# Modifying a nanobody against a bacterial pyrophosphatase

Target, a bacterial pyrophosphatase: MIDLKELQKEVMRNKLEKGFNTTDTALEFCRAHEELSEAFSKHNKNHSGVAEEFADVMIFILGMCEKFGFDLEKELVRKIEINKQRKYKKEKSPEGKDVFIRIKTDEDP

Starting nanobody, numbered sequentially along its chain: QVQLQESGGGLVQAGDSLRLSCAASGRIIRVSYFGWFRQAPGKEREFVAASASEEYYADSVKGRFTISRNNAKNTVYLQMNSLKPEDTAVYYCVAVALIYDESRGGPIYYDYWGQGTQVTVSS

The two are predicted to dock like this:
């Protein structure tokens, strides 16, 4: 049912139809940051509306992906697969807490 | 340093056609988004057409205007048919282009606007 390539196009179409910003890239990044900050604020209060704020963040990202010609679905799948193959070692911080350090390889520096 | 140059504007009568062109010049890796916006006297700038992964149109111009592009020339076109007096405006080209920015250490997307070209449609 959900197709991220189609969602990128739907987001762009709606922005253009409504007269929303599609031409100021820096502002789009700022708006995404604002929505993520709102999500964190709501999380700290009572969790109501956090998922809606995450959706707003994703809408800005989808619109930018369409504008830049990125295929977000392809990039997400690729990155998830890379993350599955990464290795980590557990170490202690100076404060005694567990931290996980990525073991880098030539194939995935 | 990328520059957008619009051309093709002018004075025409209702029902006529015009073709606008906008050429992006400079050291461009690619242009991912071209857009046409217009501003009539006393009004806010409004969307007309855009080309990204597909073509997008404002409702007021669907069926009359066609956006197209030539990527080898980094040029976008707006074919405007069946022009109406309400299409009178300054038409602006906009582009989002991937540029190699040595000061930033790699390719970066930047936004660019043209200076505009006047289209006047008399009744």
């Amino acid at each position: 049912m959900i197709d991220l390539k189609e969602l990128q196009k739907e987001v762009m179409r709606n922005k253009l139809e409504k007269g929303f910003n599609t031409t100021d890239t820096a502002l789009e990044f700022c708006r995404a940051h604002e929505e993520l900050s709102e999500a964190f604020s709501k999380h700290n209060k009572n969790h109501s509306g956090v998922a809606e704020e995450f959706a707003d963040v994703m809408i800005f990202i989808l619109g930018m992906c369409e504008k830049f010609g990125f295929d977000l679905e392809k990039e997400l799948v690729r990155k998830i697969e890379i993350n599955k193959q990464r290795k980590y070692k557990k170490e202690k911080s100076p404060e005694g807490k567990d931290v996980f350090i990525r073991i880098k390889t030539d194939e995935d520096p | 340093q990328v520059q957008l140059q619009e051309s093709g504007g002018g004075l025409v009568q209702a029902g006529d056609s015009l073709r606008l062109s906008c050429a992006a010049s400079g050291r461009i890796i690619r242009v991912s988004y071209f857009g046409w916006f217009r501003q009539a006297p006393g009004k806010e700038r409004e969307f007309v057409a855009a080309s990204a992964s597909e073509e997008y149109y404002a409702d007021s111009v669907k069926g009359r205007f066609t956006i197209s592009r030539n990527n080898a020339k980094n040029t976008v076109y707006l074919q405007m048919n069946s022009l109406k007096p309400e299409d009178t405006a300054v038409y602006y080209c906009v582009a989002v282009a991937l540029i190699y920015d040595e000061s930033r250490g790699g390719p970066i997307y930047y936004d660019y606007w043209g200076q505009g070209t006047q289209v006047t449609v008399s009744s």

All structures and outcomes below were computed predictions, plausible but unverified by measurement.

## Round 1: S53D/D111R

S53D/D111R was a large predicted loss for binding, so the starting design remained the reference, the best design so far. Binder Ser53 had hydrogen-bonded to target Glu66, and binder Asp111 to target Thr25. The variant could not be placed reliably, but Asp53 may have repelled the glutamate, and the long arginine may have fitted poorly against the threonine.

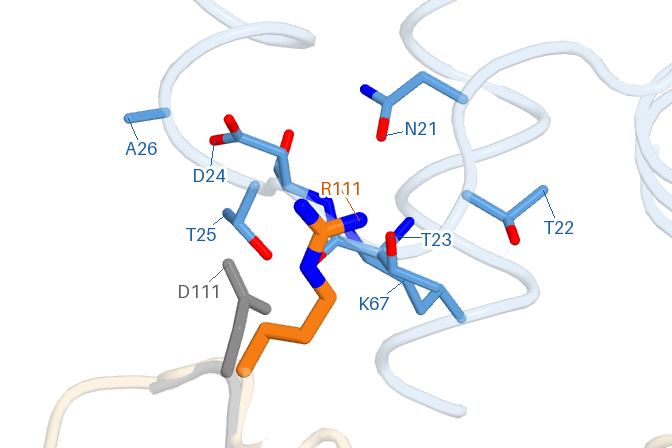
D111R overlaid on the reference pose near target Thr23, Asp24 and Thr25, with the old side chain gray, the new one orange and target residues blue. Here and below, any dashes link polar atoms that lie close in one sampled model; some don't hold up in repeat predictions, and the text doesn't count them.

## Round 2: E54W/D111T

The predicted binding verdict on E54W/D111T was much worse. Binder Glu54, in CDR2, had formed salt bridges with Lys9 and Arg13 on a target helix. Tryptophan replaced that charge with bulk, while Thr111 may have been too short to preserve the hydrogen bonds to target Thr25. No dependable complex emerged to separate these possibilities.

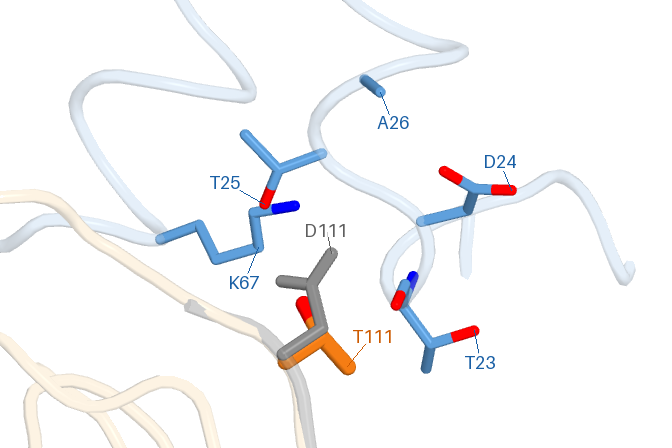
D111T overlaid on the reference pose near target Asp24, Thr25 and Lys67.

## Round 3: S32Q/A52K

Applied to the reference, S32Q/A52K was predicted to be highly detrimental to binding. Binder Ser32, in CDR1, had hydrogen-bonded to the backbone of target Lys67, and binder Ala52 had rested against target Glu66. The new contacts were uncertain, but longer side chains plausibly crowded this end of the target helix.

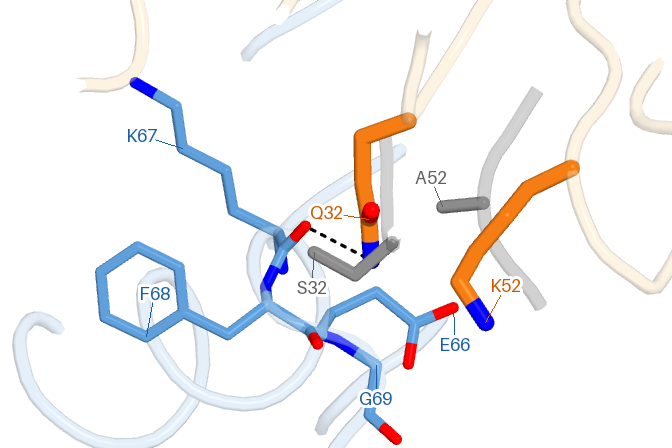
S32Q/A52K beside target Glu66, Lys67 and Phe68.

## Round 4: A52R/S53R/V94M

Within the binding region, A52R/S53R/V94M strongly disfavored predicted binding. Binder Ala52 and Ser53 had met target Glu66, while binder Val94 had touched target Thr23. Although arginine can pair with glutamate, no convincing arrangement resulted, suggesting that fit mattered more here than opposite charge.

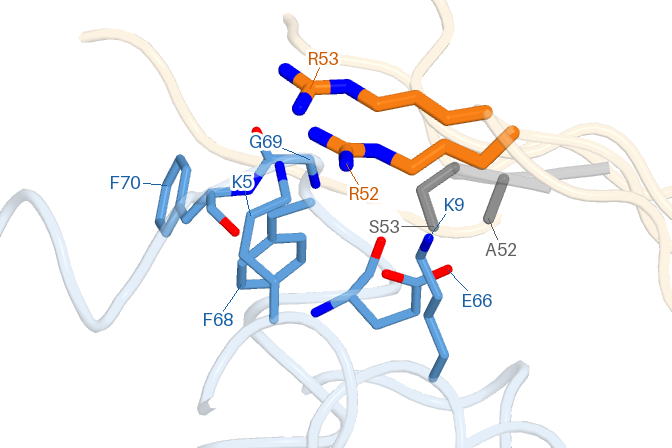
A52R/S53R overlaid on the reference pose near target Lys9, Glu66 and Phe68.

## Round 5: Y109F/D111N

Y109F/D111N was a large loss for modelled binding. In the binder's CDR3, it removed the Tyr109 hydroxyl, which had bonded to the backbone of target Phe68, and neutralized Asp111. Relieving the like-charge pairing with target Asp24 might have seemed helpful, but the variant lacked a reliable pose, and neither change could be blamed alone.

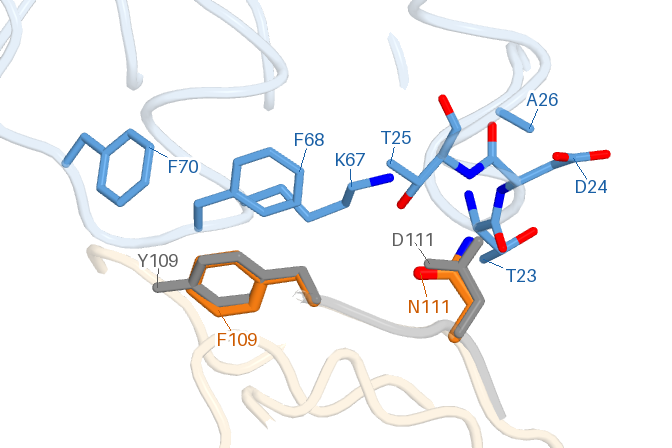
Y109F/D111N overlaid on the reference pose near target Asp24, Thr25, Phe68 and Phe70.

## Round 6: S32N/Y33R/A50L

For S32N/Y33R/A50L, the computed verdict was sharply worsened binding. Binder Tyr33 had lain against target Met12 and Lys67 and hydrogen-bonded to Thr22. Arginine may have been repelled by that lysine, while binder positions 32 and 50 both gained bulk. The resulting contacts could not be established.

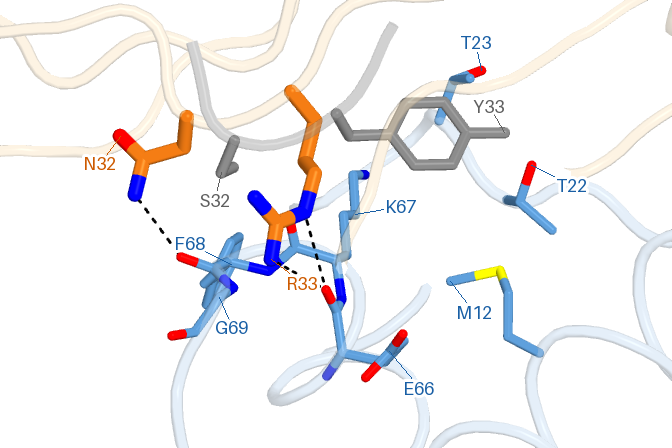
S32N/Y33R beside target Met12, Thr22 and Lys67.

## Round 7: Y56E/Y109E

In this binder, Y56E/Y109E was predicted to be very harmful to binding. Binder Tyr56 had covered target Met12, Arg13 and Leu16 and hydrogen-bonded to Glu66, while binder Tyr109 had met target Phe68 and Phe70. No trustworthy pose remained, perhaps because carboxylates were poor substitutes for rings on these largely nonpolar surfaces.

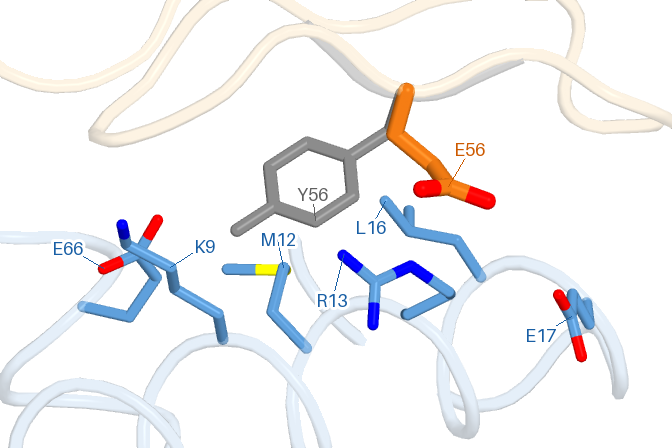
Y56E overlaid on the reference pose near target Met12, Arg13, Leu16 and Glu66.

## Round 8: Y56K/Y109V

At the interface, Y56K/Y109V heavily disfavored modelled binding. Binder Lys56 could in principle have paired with target Glu66, and Val109 was hydrophobic, yet the variant's placement was unresolved. Neither side chain probably replaced the broad face of an aromatic ring.

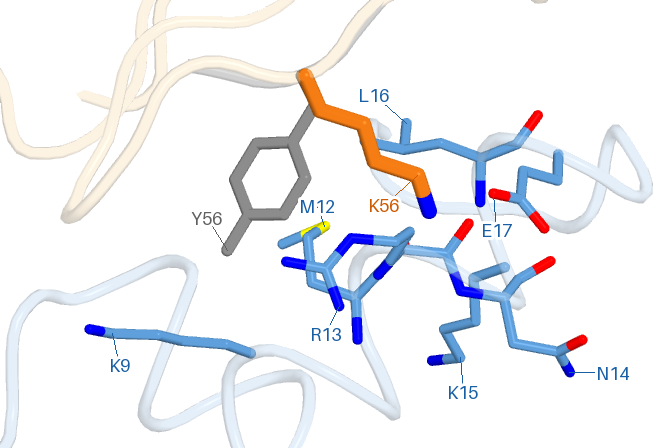
Y56K overlaid on the reference pose near target Met12, Arg13 and Leu16.

## Round 9: A52L/Y56T/Y109D

A52L/Y56T/Y109D was a major loss for predicted binding. Both binder tyrosines gave way to short polar residues, and the alanine beside target Glu66 grew. Lost packing and added crowding were both plausible, though no reliable structure showed either.

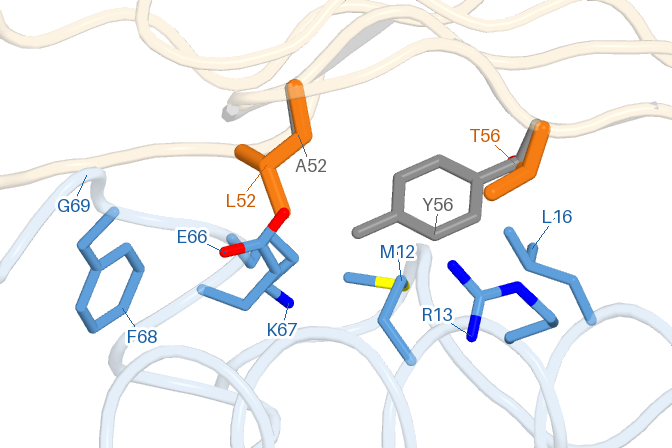
A52L/Y56T overlaid on the reference pose near target Met12, Leu16 and Glu66.

## Round 10: A52R/Y56E

The verdict on A52R/Y56E was far poorer predicted binding. Binder Tyr109 was intact this time, but the pose was still uncertain. Binder Glu56 would have brought a negative charge toward target Glu66 where a hydroxyl had bonded, and Arg52 may have lacked room.

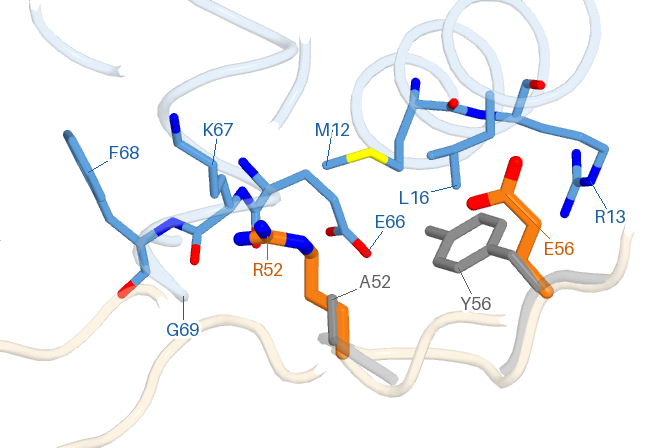
A52R/Y56E overlaid on the reference pose near target Arg13, Leu16 and Glu66.

## Round 11: Y33E/D111S

Applied to the reference, Y33E/D111S was expected to be severely detrimental to binding. The binder lost the ring that had spanned target Met12 and Lys67, along with the carboxylate beside target Thr25. The smaller replacements may have left gaps, although their contacts could not be assigned.

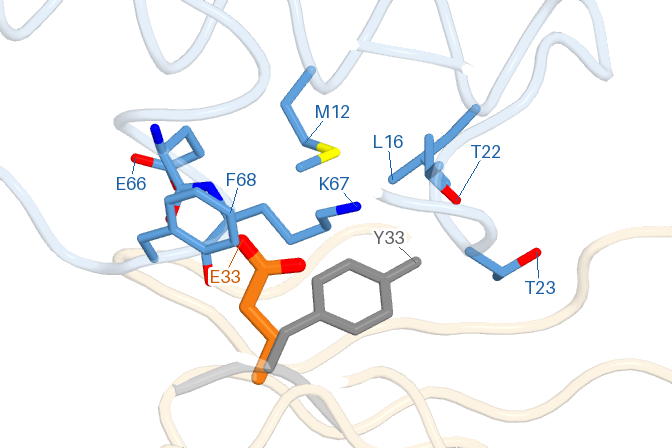
Y33E overlaid on the reference pose near target Met12, Thr22 and Lys67.

## Round 12: R30N/S32G/Y33F

Within CDR1, R30N/S32G/Y33F disfavored predicted binding. Binder Phe33 kept the packing on target Met12 and Lys67 and gained a backbone-to-backbone hydrogen bond with Lys67, but lost the bond to Thr22. Binder Gly32 gave up serine's hydrogen bond and only grazed the target, while Asn30 made no lasting contact. The retained ring may explain why the setback was milder than with arginine or glutamate at position 33.

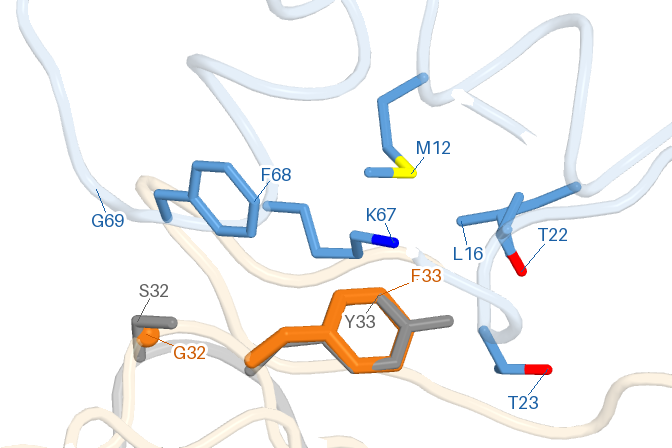
S32G/Y33F beside target Met12, Thr22, Lys67 and Phe68.

## Round 13: R30V/A52Y/E54Y

R30V/A52Y/E54Y was a large computed loss for binding. Binder Arg30 had only brushed target Phe68 and Phe70, so the CDR2 changes seemed the likelier cause. They removed the salt bridges to target Lys9 and Arg13 and added bulk near Glu66, and no credible pose was found.

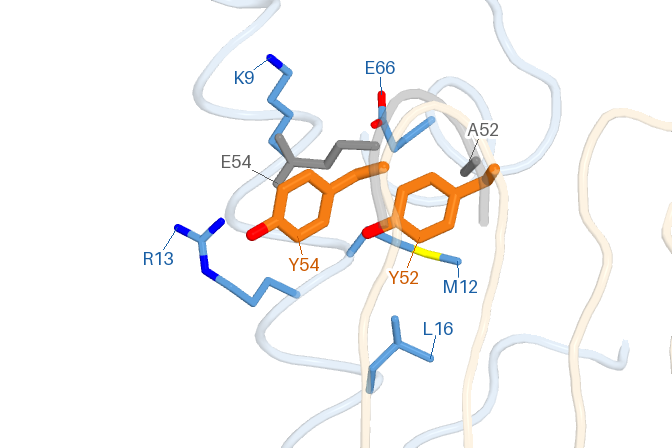
A52Y/E54Y beside target Lys9, Arg13 and Glu66.

## Round 14: S53G/Y109E

The modelled binding verdict on S53G/Y109E was much worse, leaving the starting design as the reference. Binder Gly53 had no hydroxyl to offer target Glu66, and binder Glu109 presumably suited target Phe68 and Phe70 poorly. The geometry was too uncertain to confirm either explanation.

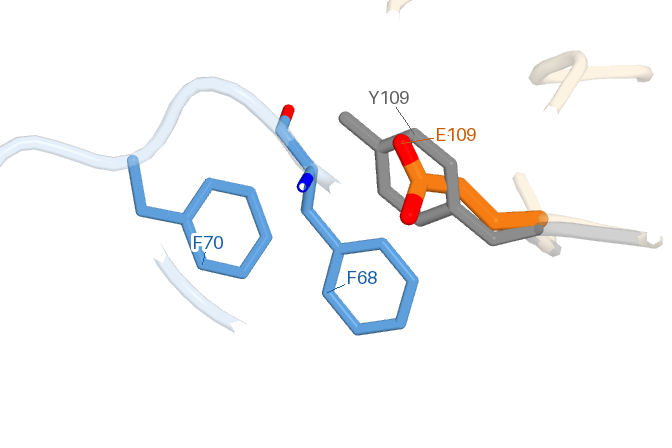
Y109E overlaid on the reference pose near target Phe68 and Phe70.

## Round 15: E54V/V96N

Applied to this binder, E54V/V96N was predicted to be beneficial for binding, and the variant became the reference. Binder Asn96 kept valine's packing on target Lys67 and Phe68 and added a hydrogen bond to Thr25. Binder Asp111 also gained a salt bridge with target Lys67.

Binder Val54 still touched target Lys9 but lost the salt bridges to Lys9 and Arg13, which were thus dispensable in this combination. The new polar contacts in CDR3 may have outweighed that loss, although neither change was tested alone.

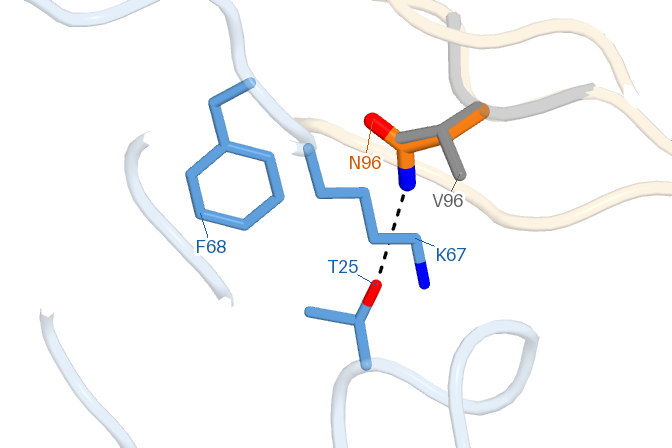
V96N beside target Thr25, Lys67 and Phe68.

## Round 16: A52V/Y56M

Within the new reference's binding region, A52V/Y56M strongly disfavored predicted binding. Methionine kept binder position 56 hydrophobic but lacked the ring and the hydroxyl that had bonded to target Glu66. Even valine may have been too large at binder position 52, though the variant could not be positioned with confidence.

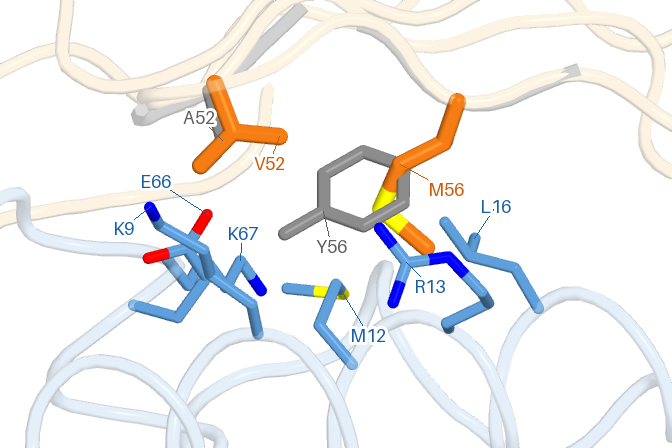
A52V/Y56M overlaid on the reference pose near target Met12, Leu16 and Glu66.

## Round 17: V54A/V94I/N96K

V54A/V94I/N96K was a steep loss for predicted binding. Binder Lys96 replaced the amide bonded to target Thr25 and may have repelled target Lys67. The other changes altered side chains that had touched target Lys9 and Thr23, and without a dependable pose their contributions stayed unclear.

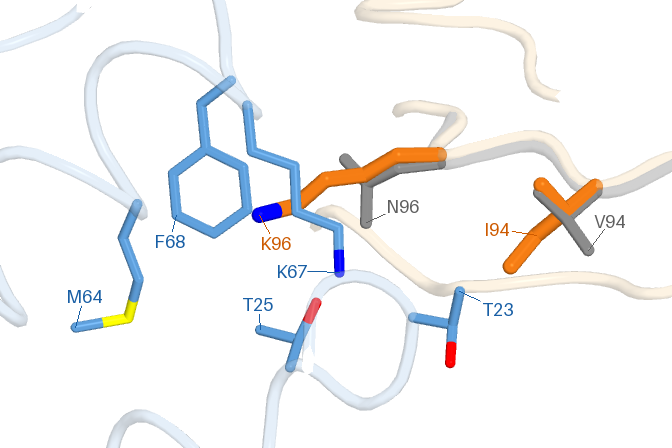
V94I/N96K overlaid on the reference pose near target Thr23, Thr25 and Lys67.

## Round 18: V31I/I108V/Y109F

The verdict on V31I/I108V/Y109F was improved predicted binding, and these changes joined E54V/V96N in the reference. Binder Phe109 stayed against target Phe68 and Phe70 but lost the hydrogen bond to the Phe68 backbone, while binder Ser32 gained one to that backbone. Removing the hydroxyl may have let CDR1 take over this partner.

Binder residues 31 and 108 had no persistent target contact before or after, so any effect of theirs was probably indirect. The result also cast suspicion on D111N as the damaging change in round 5.

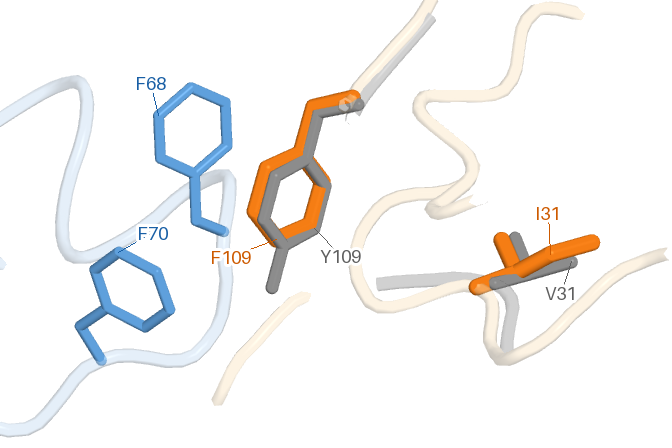
V31I/Y109F shown with target Phe68 and Phe70.

## Round 19: A50G/F109Y

Applied to the reference, A50G/F109Y was predicted to be detrimental to binding and was not kept. Binder Tyr109 regained its bond to the backbone of target Phe68 as binder Ser32 lost its own, consistent with competition between them. Binder Tyr33 also lost its bond to target Thr22, and binder Val94 its packing on target Thr23. Binder Gly50 lacked alanine's light contact with target Leu16 and may have loosened CDR2, so the hydroxyl was not necessarily the cause.

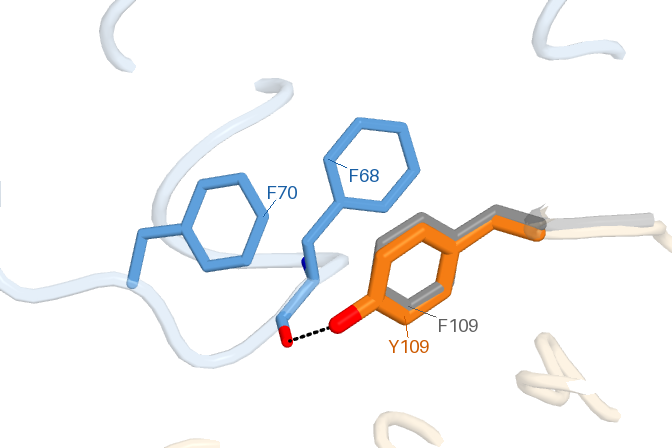
F109Y beside target Phe68 and Phe70.

## The resulting design

The best design came from round 18 and carried V31I/E54V/V96N/I108V/Y109F. Its predicted binding was far better than that of the starting nanobody, and its interface was modelled with moderate confidence.

Final sequence: QVQLQESGGGLVQAGDSLRLSCAASGRIIRISYFGWFRQAPGKEREFVAASASVEYYADSVKGRFTISRNNAKNTVYLQMNSLKPEDTAVYYCVANALIYDESRGGPVFYDYWGQGTQVTVSS

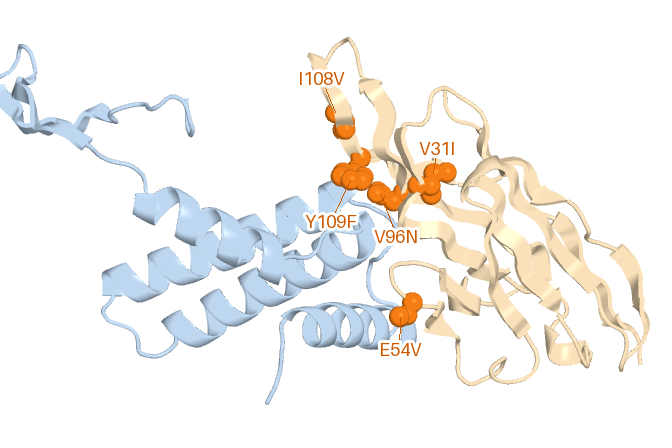
The whole final complex, with the target pale blue, the binder pale orange and side chains that differ from the start as orange spheres.

## What the target wanted from a binder

The predictions favored aromatic residues on the target's nonpolar patches. Binder Tyr33 and Tyr56 covered the area around target Met12 while bonding to Thr22 and Glu66, respectively, and binder Phe109 met target Phe68 and Phe70. Binder Phe37, Val94 and Trp113 surrounded target Thr23, and binder Phe47 lay on target Leu16, although these framework aromatics were never varied.

Elsewhere they favored compact side chains, mostly able to hydrogen-bond. These were binder Ser32 at the backbone of target Lys67 and Phe68, binder Ala52 and Ser53 at target Glu66, and binder Asn96 and Asp111 at target Thr25 and Lys67. Valine sufficed at binder position 54.

The predictions disfavored designs that enlarged Ala52, removed a ring at 33, 56 or 109, replaced Ser32, Ser53 or Asp111, or put lysine at 96. Because every round combined changes, these preferences remained inferences about the individual positions.